The binder, a nanobody, covers a face of β-strands and neighbouring loops on a DUF1934 family protein from Mycoplasma nasistruthionis.

Target: MNNKIKFKSVFTTLHDNKQQIIQFDAPLTIEEYPEEGFKQLIFNEPKLNQKNIIELYDNKAIFYTDNTTVELLQEGFGDVTINLTVPNNPNPIVMNWFTKVQEFTVSSNYLNFKYQMYSDKDTEAHTEFDLQIEIYQTEAN

Starting nanobody: QVQLVESGGGLVQAGGSLRLSCAASGFSVYRNNMYWYRQAPGKEREWVAAIKRFSDDTEYADSVKGRFTISRDNAKNTVYLQMNSLKPEDTAVYYCYVVENKEYWGQGTQVTVSA

The two are predicted to dock like this:
């Protein structure tokens, strides 16, 4: 049996209500760390072949790509860090944003996170996300 | 609290080798991209090497490619820079760097390569 992830993120820029959808299926590796209280979902985004890792806890989820860390906390603001460090750049380029979760669902085969992203905690949200993840199996060829 | 402590710098003759260490605390070197930078006197700080989080994927500046190797030991939470075939042009203070929740720099370790 091969694990697969169905990933769907609908995100809306709140200034103009423009909506975009990222959706794909991909092979999934699941690594469990029960003594440490989390598991990892490991997959590659297929268009850019970009590695994604989601660390799942009971009360938070952390999303890692090559240059970005998105923290979703069930309560309070999470941190978003984007590191755009490139060769021969004398100064690293770092952007810091924040998340606020409205819905947080974690089960064995389904994840749903509705959250907003902020450039500044004291301003209106910039973007709203509705992220749905299904974990399913297929037979090996 | 996030802390980075470099060590292993020193004086070495051209053609020699040094291994730098960056001991990290307050975060995981496995879960973060880790970088080495250097700054020579009178010059801007420049990127030297990177090791990607969750992998052994590495990248190097053209000036050090083939001579320097970045690595890490997750059990010791430590990042290394193996520097071989050193040149006087490699003389600099070498810094360990991470972006965890914000940017963190180590104190630096001096490497001096004599002719």
């Amino acid at each position: 049996m091969n694990n697969k992830i169905k990933f769907k993120s609908v995100f809306t820029t709140l200034h103009d209500n423009k909506q975009q959808i990222i959706q794909f299926d991909a092979p999934l590796t699941i690594e469990e760390y029960p003594e440490e209280g989390f598991k990892q979902l490991i997959f590659n985004e297929p268009k850019l072949n970009q590695k994604n890792i989601i660390e799942l806890y009971d009360n938070k989820a952390i999303f890692y790509t090559d240059n970005t860390t998105v923290e979703l906390l069930q309560e309070g603001f999470g941190d978003v860090t984007i590191n755009l460090t490139v060769p021969n750049n004398p100064n690293p380029i770092v952007m810091n944003w924040f998340t606020k979760v409205q819905e947080f669902t974690v089960s064995s085969n389904y994840l749903n996170f509705k959250y907003q992203m902020y450039s500044d905690k004291d301003t209106e949200a910039h973007t709203e996300f509705d992220l749905q993840i299904e974990i399913y199996q297929t037979e090996a060829n | 609290q996030v802390q980075l402590v470099e060590s292993g710098g020193g004086l070495v003759q051209a053609g020699g080798s040094l291994r730098l260490s960056c001991a990290a605390s307050g975060f995981s070197v496995y879960r973060n991209n880790m970088y080495w930078y250097r700054q020579a006197p009178g010059k801007e700080r420049e990127w030297v090497a990177a090791i990607k989080r969750f992998s052994d994927d590495t990248e190097y500046a053209d000036s050090v490619k083939g001579r320097f190797t970045i690595s890490r030991d997750n059990a010791k939470n430590t990042v290394y820079l193996q520097m071989n075939s050193l040149k006087p042009e490699d003389t600099a203070v070498y810094y360990c760097y991470v972006v965890e929740n914000k940017e963190y720099w180590g104190q630096g370790t001096q490497v001096t390569v004599s002719a």

Every structure here is computed, and every verdict on binding comes from a prediction about the interface, not from a measurement. Residues are numbered sequentially along each chain, without an antibody numbering scheme. All edits are in the binder.

## Mutant 1

Problem: What do R53E and F54P do to the starting design?

Solution: They are predicted to destabilize the complex greatly, leaving no reliable pose. In CDR2, R53 hydrogen-bonds to target T65, T68 and T69, while F54 rests against target I53 and Y64. Glutamate lacks arginine's hydrogen-bond donors and proline lacks the aromatic ring, so either could be responsible.

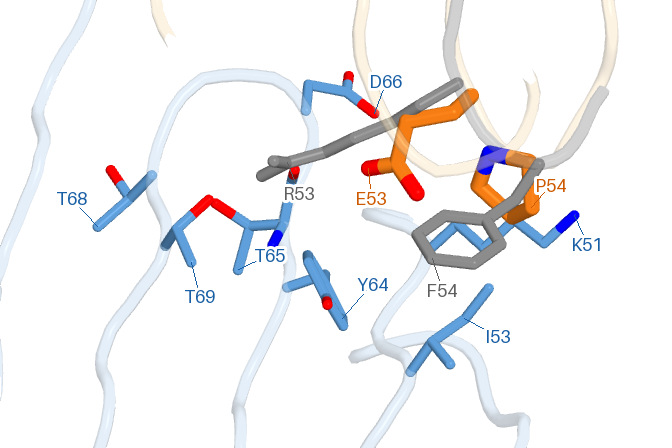
R53E and F54P overlaid on the earlier pose near target I53, Y64 and T69, with old side chains gray, new ones orange and target residues blue. Only one of the repeated predictions is pictured each time, with dashes for its possible hydrogen bonds; the discussion ignores those that don't recur across predictions.

## Mutant 2

Problem: How does K52I, in CDR2, fare?

Solution: It is predicted to be neutral. Lysine only grazes target N67, and isoleucine leans on target D66 instead, apparently an even trade. The starting design stays.

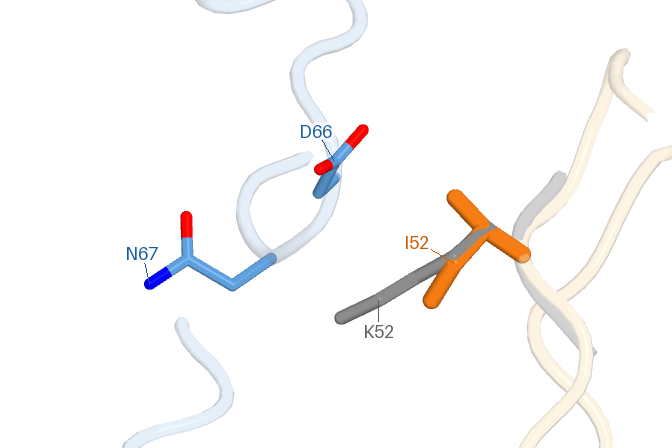
K52I beside target D66 and N67.

## Mutant 3

Problem: What follows from N33D, R53K and D56T?

Solution: Predicted stability is about unchanged, so none is kept. D33 loses asparagine's hydrogen bond to the target D66 backbone. K53 still lies against target Y64 and bonds to the loop's backbone, suggesting that lysine can stand in for arginine. Position 56 makes no lasting contact either way.

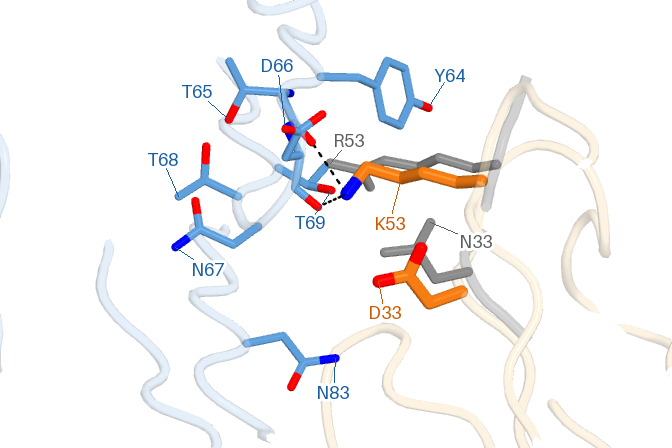
R53K and N33D near target Y64, T65, D66 and N83.

## Mutant 4

Problem: What if N33D comes with N101L and E103Q in CDR3?

Solution: The trio is predicted to stabilize the complex and becomes the best design so far. Whereas N101 hardly reaches the target, L101 sits against target T69 and makes a backbone hydrogen bond to T81. Q103 keeps the contact with target V94, and D33 only brushes N83. Binder R45 and K52 also gain hydrogen bonds. Leucine's packing may help, but no edit is isolated.

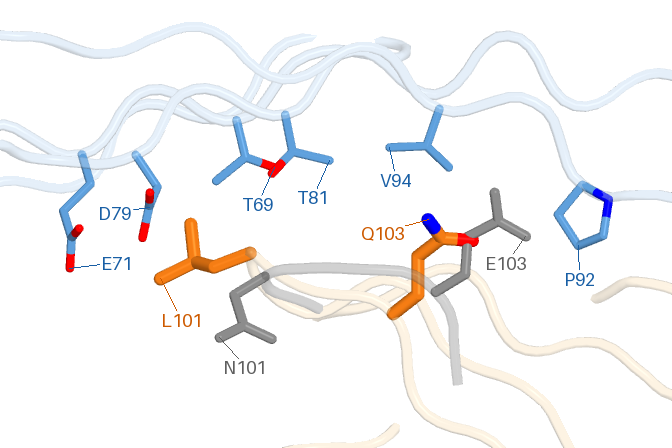
N101L and E103Q near target T69, T81 and V94.

## Mutant 5

Problem: How do F54I and K102Y affect the best design so far?

Solution: They are predicted to be strongly deleterious, and no dependable pose emerges. K102 has no lasting contact to lose. Isoleucine may fit target I53 and Y64 less well than a flat ring does, or tyrosine may disturb CDR3.

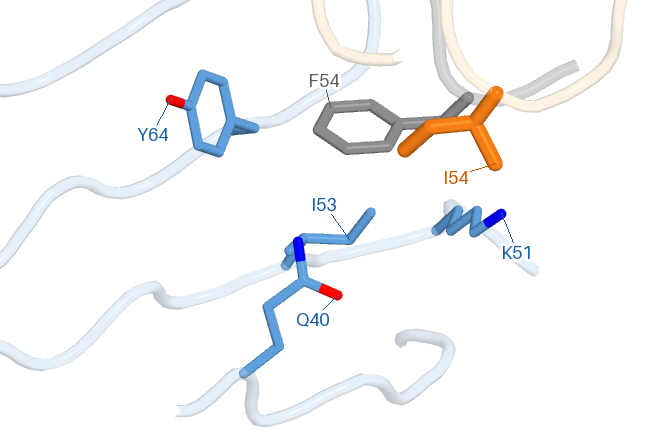
F54I overlaid on the earlier pose near target I53 and Y64.

## Mutant 6

Problem: What comes of R31L, L101I and K102R?

Solution: The mutant is predicted to destabilize the complex. In CDR1, R31 forms salt bridges with target E36 and E55; leucine gives these up and settles against target I53 and Y64. I101 contacts target E71 and D79, and R102 pairs with D79, but binder R45 loses its hydrogen bonds. The missing charge at 31 is a plausible cause.

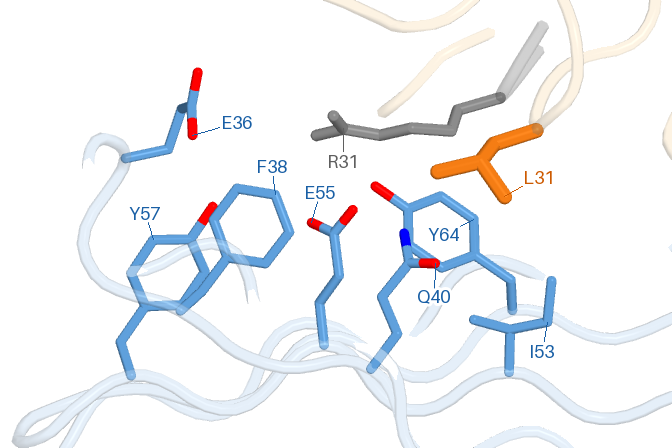
R31L near target E36, I53, E55 and Y64.

## Mutant 7

Problem: What is the effect of Y35F with F54V?

Solution: A large loss of stability is predicted. Without its hydroxyl, binder residue 35 cannot hydrogen-bond to target N83, and it also leaves T85. V54 touches target K51, I53 and Y64 through D66, but the binder shifts and R31 loses target E36. More contacts need not mean a better fit.

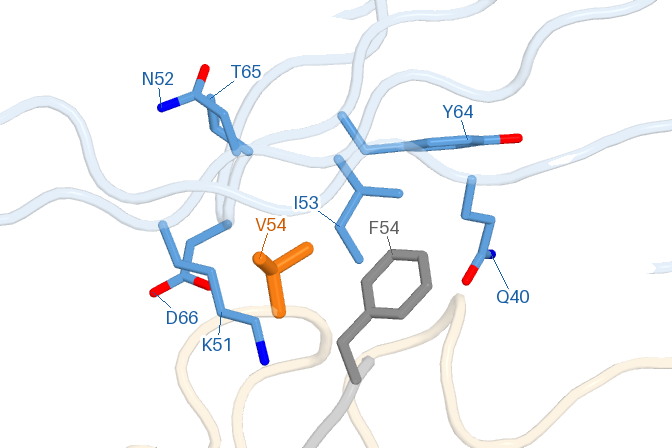
F54V among target K51, I53, Y64 and D66.

## Mutant 8

Problem: How do R31K and K102G fare?

Solution: This pair is predicted to be beneficial and is carried forward. K31 keeps the salt bridge to target E55, though not to E36, and G102, like the lysine it replaces, has no lasting contact. Binder V99 gains packing on target N83, while L101 loses its bond to T81. These contacts do not clearly explain the gain.

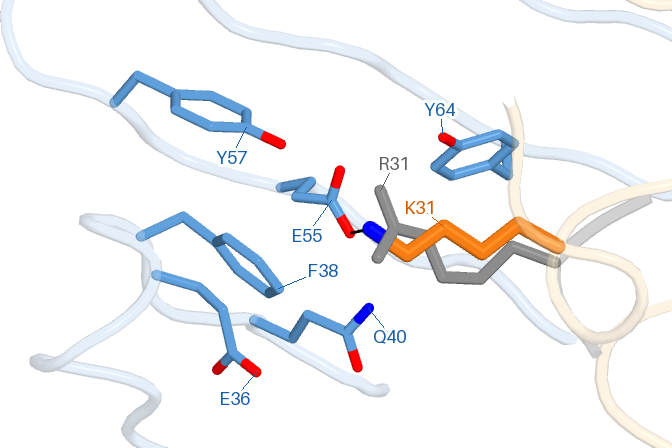
R31K near target E36, F38 and E55.

## Mutant 9

Problem: What happens with the reversions K31R, D33N and L101N?

Solution: Together they are predicted to be deleterious. R31 still pairs with target E55. N33 regains the target D66 backbone, but binder K52 loses its hold on that residue. N101, like the leucine in this design, touches the target only lightly, so the cause is uncertain.

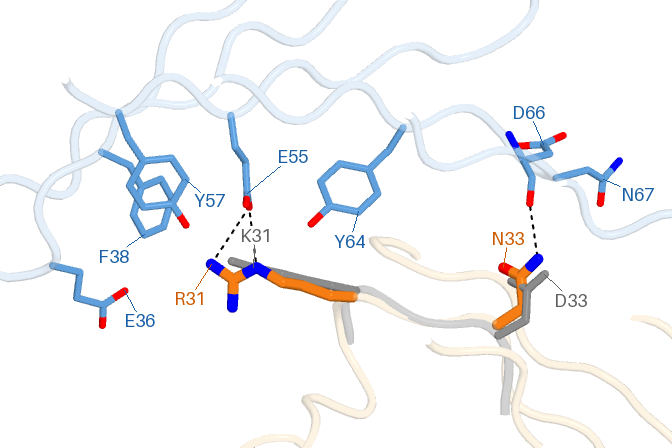
K31R and D33N near target E55 and D66.

## Mutant 10

Problem: What do Y35F, Y97A and L101E do?

Solution: They are predicted to destabilize the complex severely. F35 forfeits the hydrogen bond to target N83, and A97 no longer reaches target P92. E101 gains a backbone bond to target N96 but brings a negative charge close to D79. Each edit could contribute.

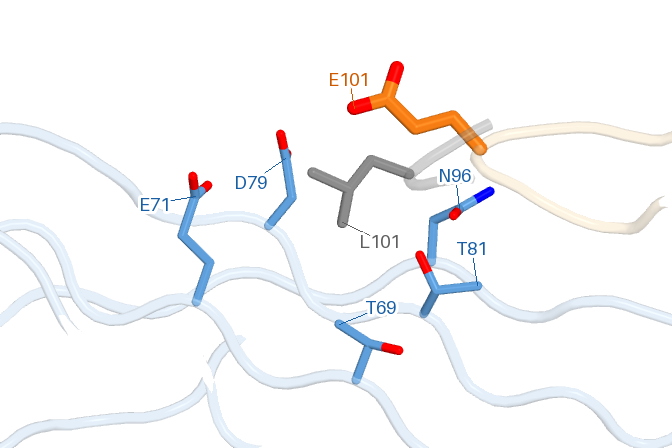
L101E near target E71, D79 and N96.

## Mutant 11

Problem: How does K31R fare alongside L101W?

Solution: The predicted effect is neutral, and neither is kept. Arginine preserves the salt bridge to target E55. Tryptophan spreads over target T69, E71 and D79, while binder V99 loses its packing on N83. There seems to be room for a large side chain at 101, with no evident reward.

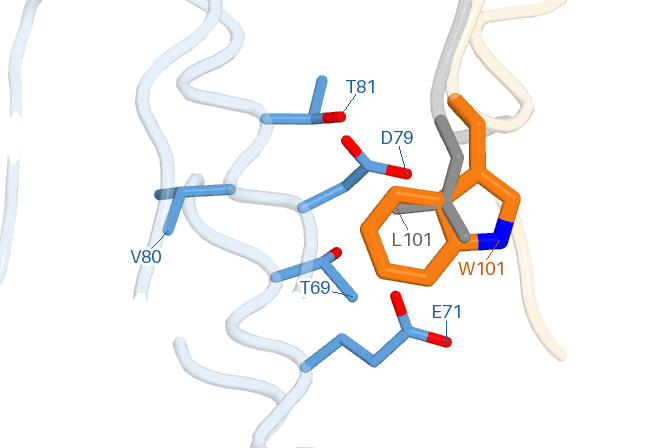
L101W beside target T69, E71 and D79.

## Mutant 12

Problem: What results from K31E, F54Y and L101R?

Solution: The combination is predicted to be highly deleterious, with no trustworthy pose. E31 would face target E55 with a like charge, a likely penalty. The added hydroxyl at 54 and the positive charge at 101 cannot be judged separately.

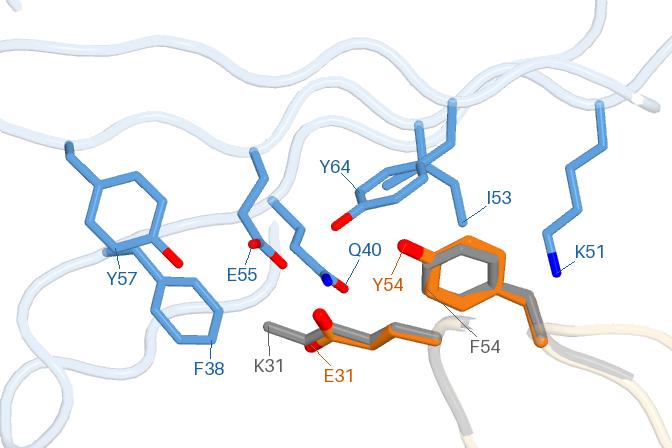
F54Y and K31E overlaid on the earlier pose near target I53, E55 and Y64.

## Mutant 13

Problem: What does K31G do alone?

Solution: It is predicted to destabilize the complex greatly, and the binder finds no convincing pose. Glycine cannot form the salt bridge to target E55. This single edit supports a need for positive charge here, although a more flexible CDR1 could also contribute.

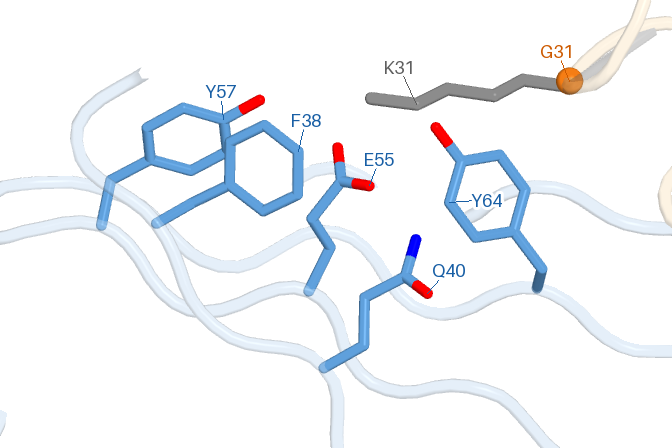
K31G overlaid on the earlier pose near target F38 and E55.

## Mutant 14

Problem: What does E100G, in CDR3, do alone?

Solution: It is predicted to stabilize the complex, giving a new best design so far. E100 has no lasting contact, whereas G100 makes a backbone hydrogen bond to target T81. Binder L101 also bonds to T81 and contacts E71, and D33 bonds to target N83. Removing the acidic side chain probably lets the loop settle against the strand.

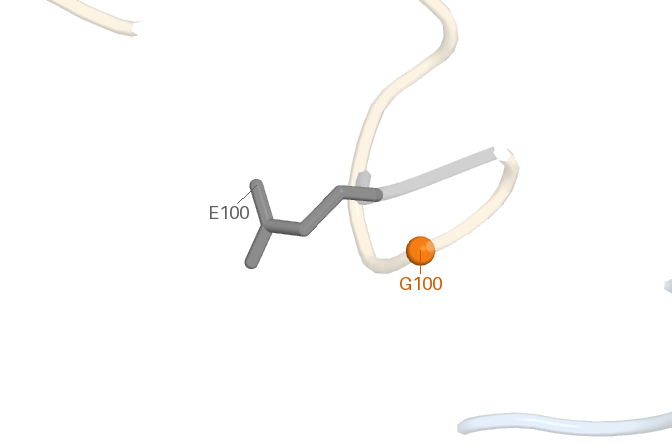
E100G, with no target residue close enough to be drawn.

## Mutant 15

Problem: How do E59K, G100P and L101M fare?

Solution: Predicted stability falls sharply. K59 loses glutamate's contact with target P87. P100 touches target T81 but, lacking an amide hydrogen, cannot donate a backbone bond. M101 gives up leucine's packing on target T69, E71 and D79 and its bond to T81. The loop's hold on that strand appears largely undone.

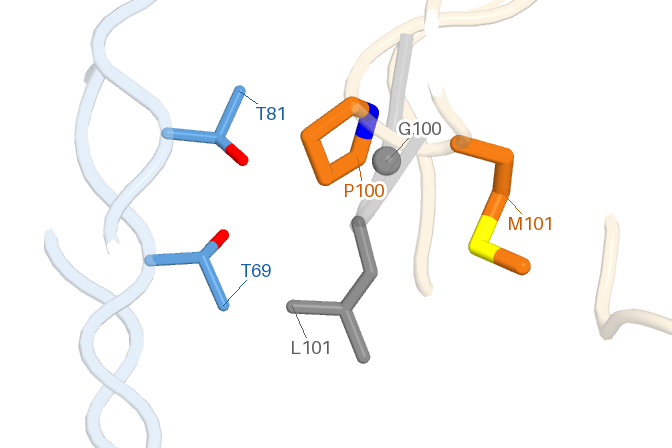
L101M and G100P near target T69 and T81, with the old binder overlaid on the new pose.

## Mutant 16

Problem: What about L101I with G102F?

Solution: They are predicted to be very deleterious, and no pose is well supported. L101 lies across target T69, E71 and D79, and G102 skims T81. A β-branched side chain followed by a bulky ring may not suit this turn.

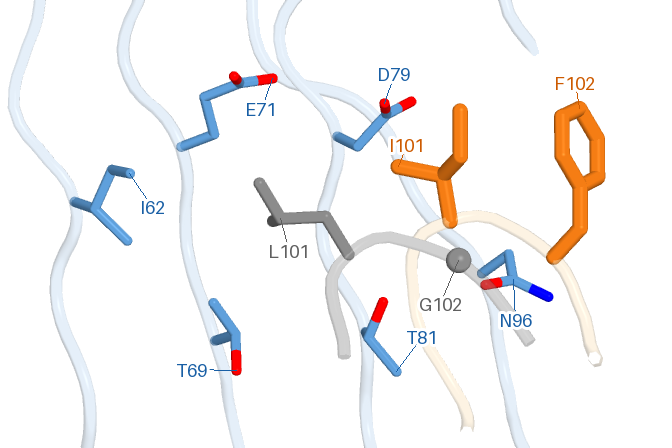
L101I and G102F overlaid on the earlier pose near target T69, D79 and T81.

## Mutant 17

Problem: What is the effect of K31N and G100A?

Solution: The pair is predicted to destabilize the complex markedly. N31 rests on target Y64 and has no salt bridge to E55. A100 retains the backbone bond to target T81, but binder L101 loses its own, and R53 leaves target Y64. The lost charge fits the other results at 31, though alanine may share the blame.

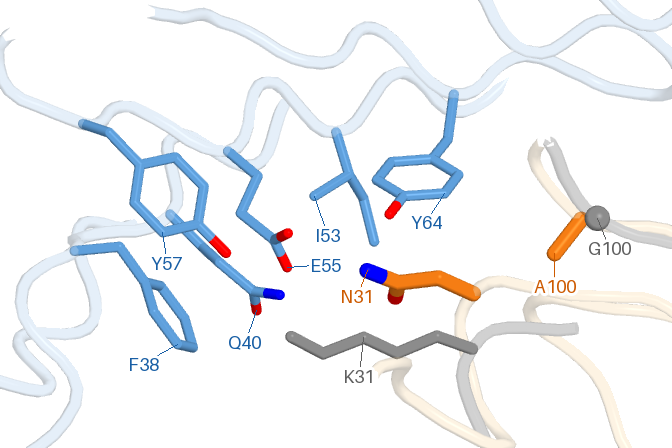
K31N and G100A, shown with target F38, E55 and Y64.

## What the predictions favor

The best design overall is mutant 14, carrying R31K, N33D, E100G, N101L, K102G and E103Q. It is predicted to form a much more stable complex than the starting design, with a confidently modelled interface.

Final nanobody: QVQLVESGGGLVQAGGSLRLSCAASGFSVYKNDMYWYRQAPGKEREWVAAIKRFSDDTEYADSVKGRFTISRDNAKNTVYLQMNSLKPEDTAVYYCYVVGLGQYWGQGTQVTVSA

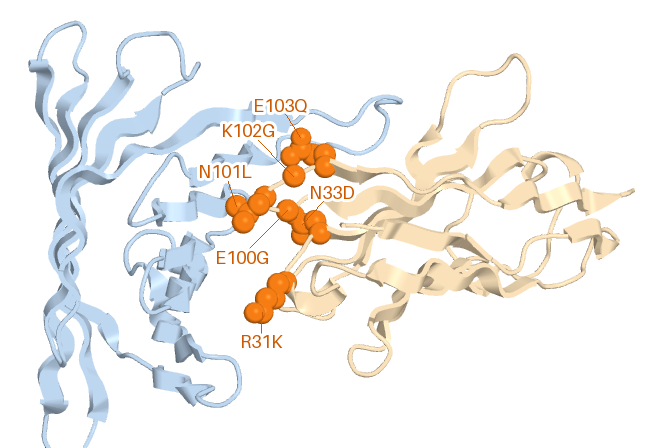
The final complex, with the target pale blue, the binder pale orange and side chains that differ from the start as orange spheres.

The predictions favor lysine or arginine at binder position 31, facing target E55. In CDR2 they favor a long, positive hydrogen-bond donor at 53 for the loop after target Y64, and phenylalanine at 54 against target I53 and Y64. They also favor tyrosine at 35, bonding to target N83. The edits at 35, 53 and 54 always come with others, so that evidence is less direct.

In CDR3, glycine at 100 is favored for backbone bonding to target T81. Leucine at 101 suits target T69, E71 and D79, with tryptophan tolerated in one combination, and glycine at 102 accompanies a gain. Binder W47, Y97 and W105 supply aromatic packing against target P87 and P92.

The predictions argue against an uncharged or acidic residue at 31. More tentatively, they disfavor replacing F54 or Y35, an acid at 53 or beside target D79, proline at 100, and an aromatic ring at 102.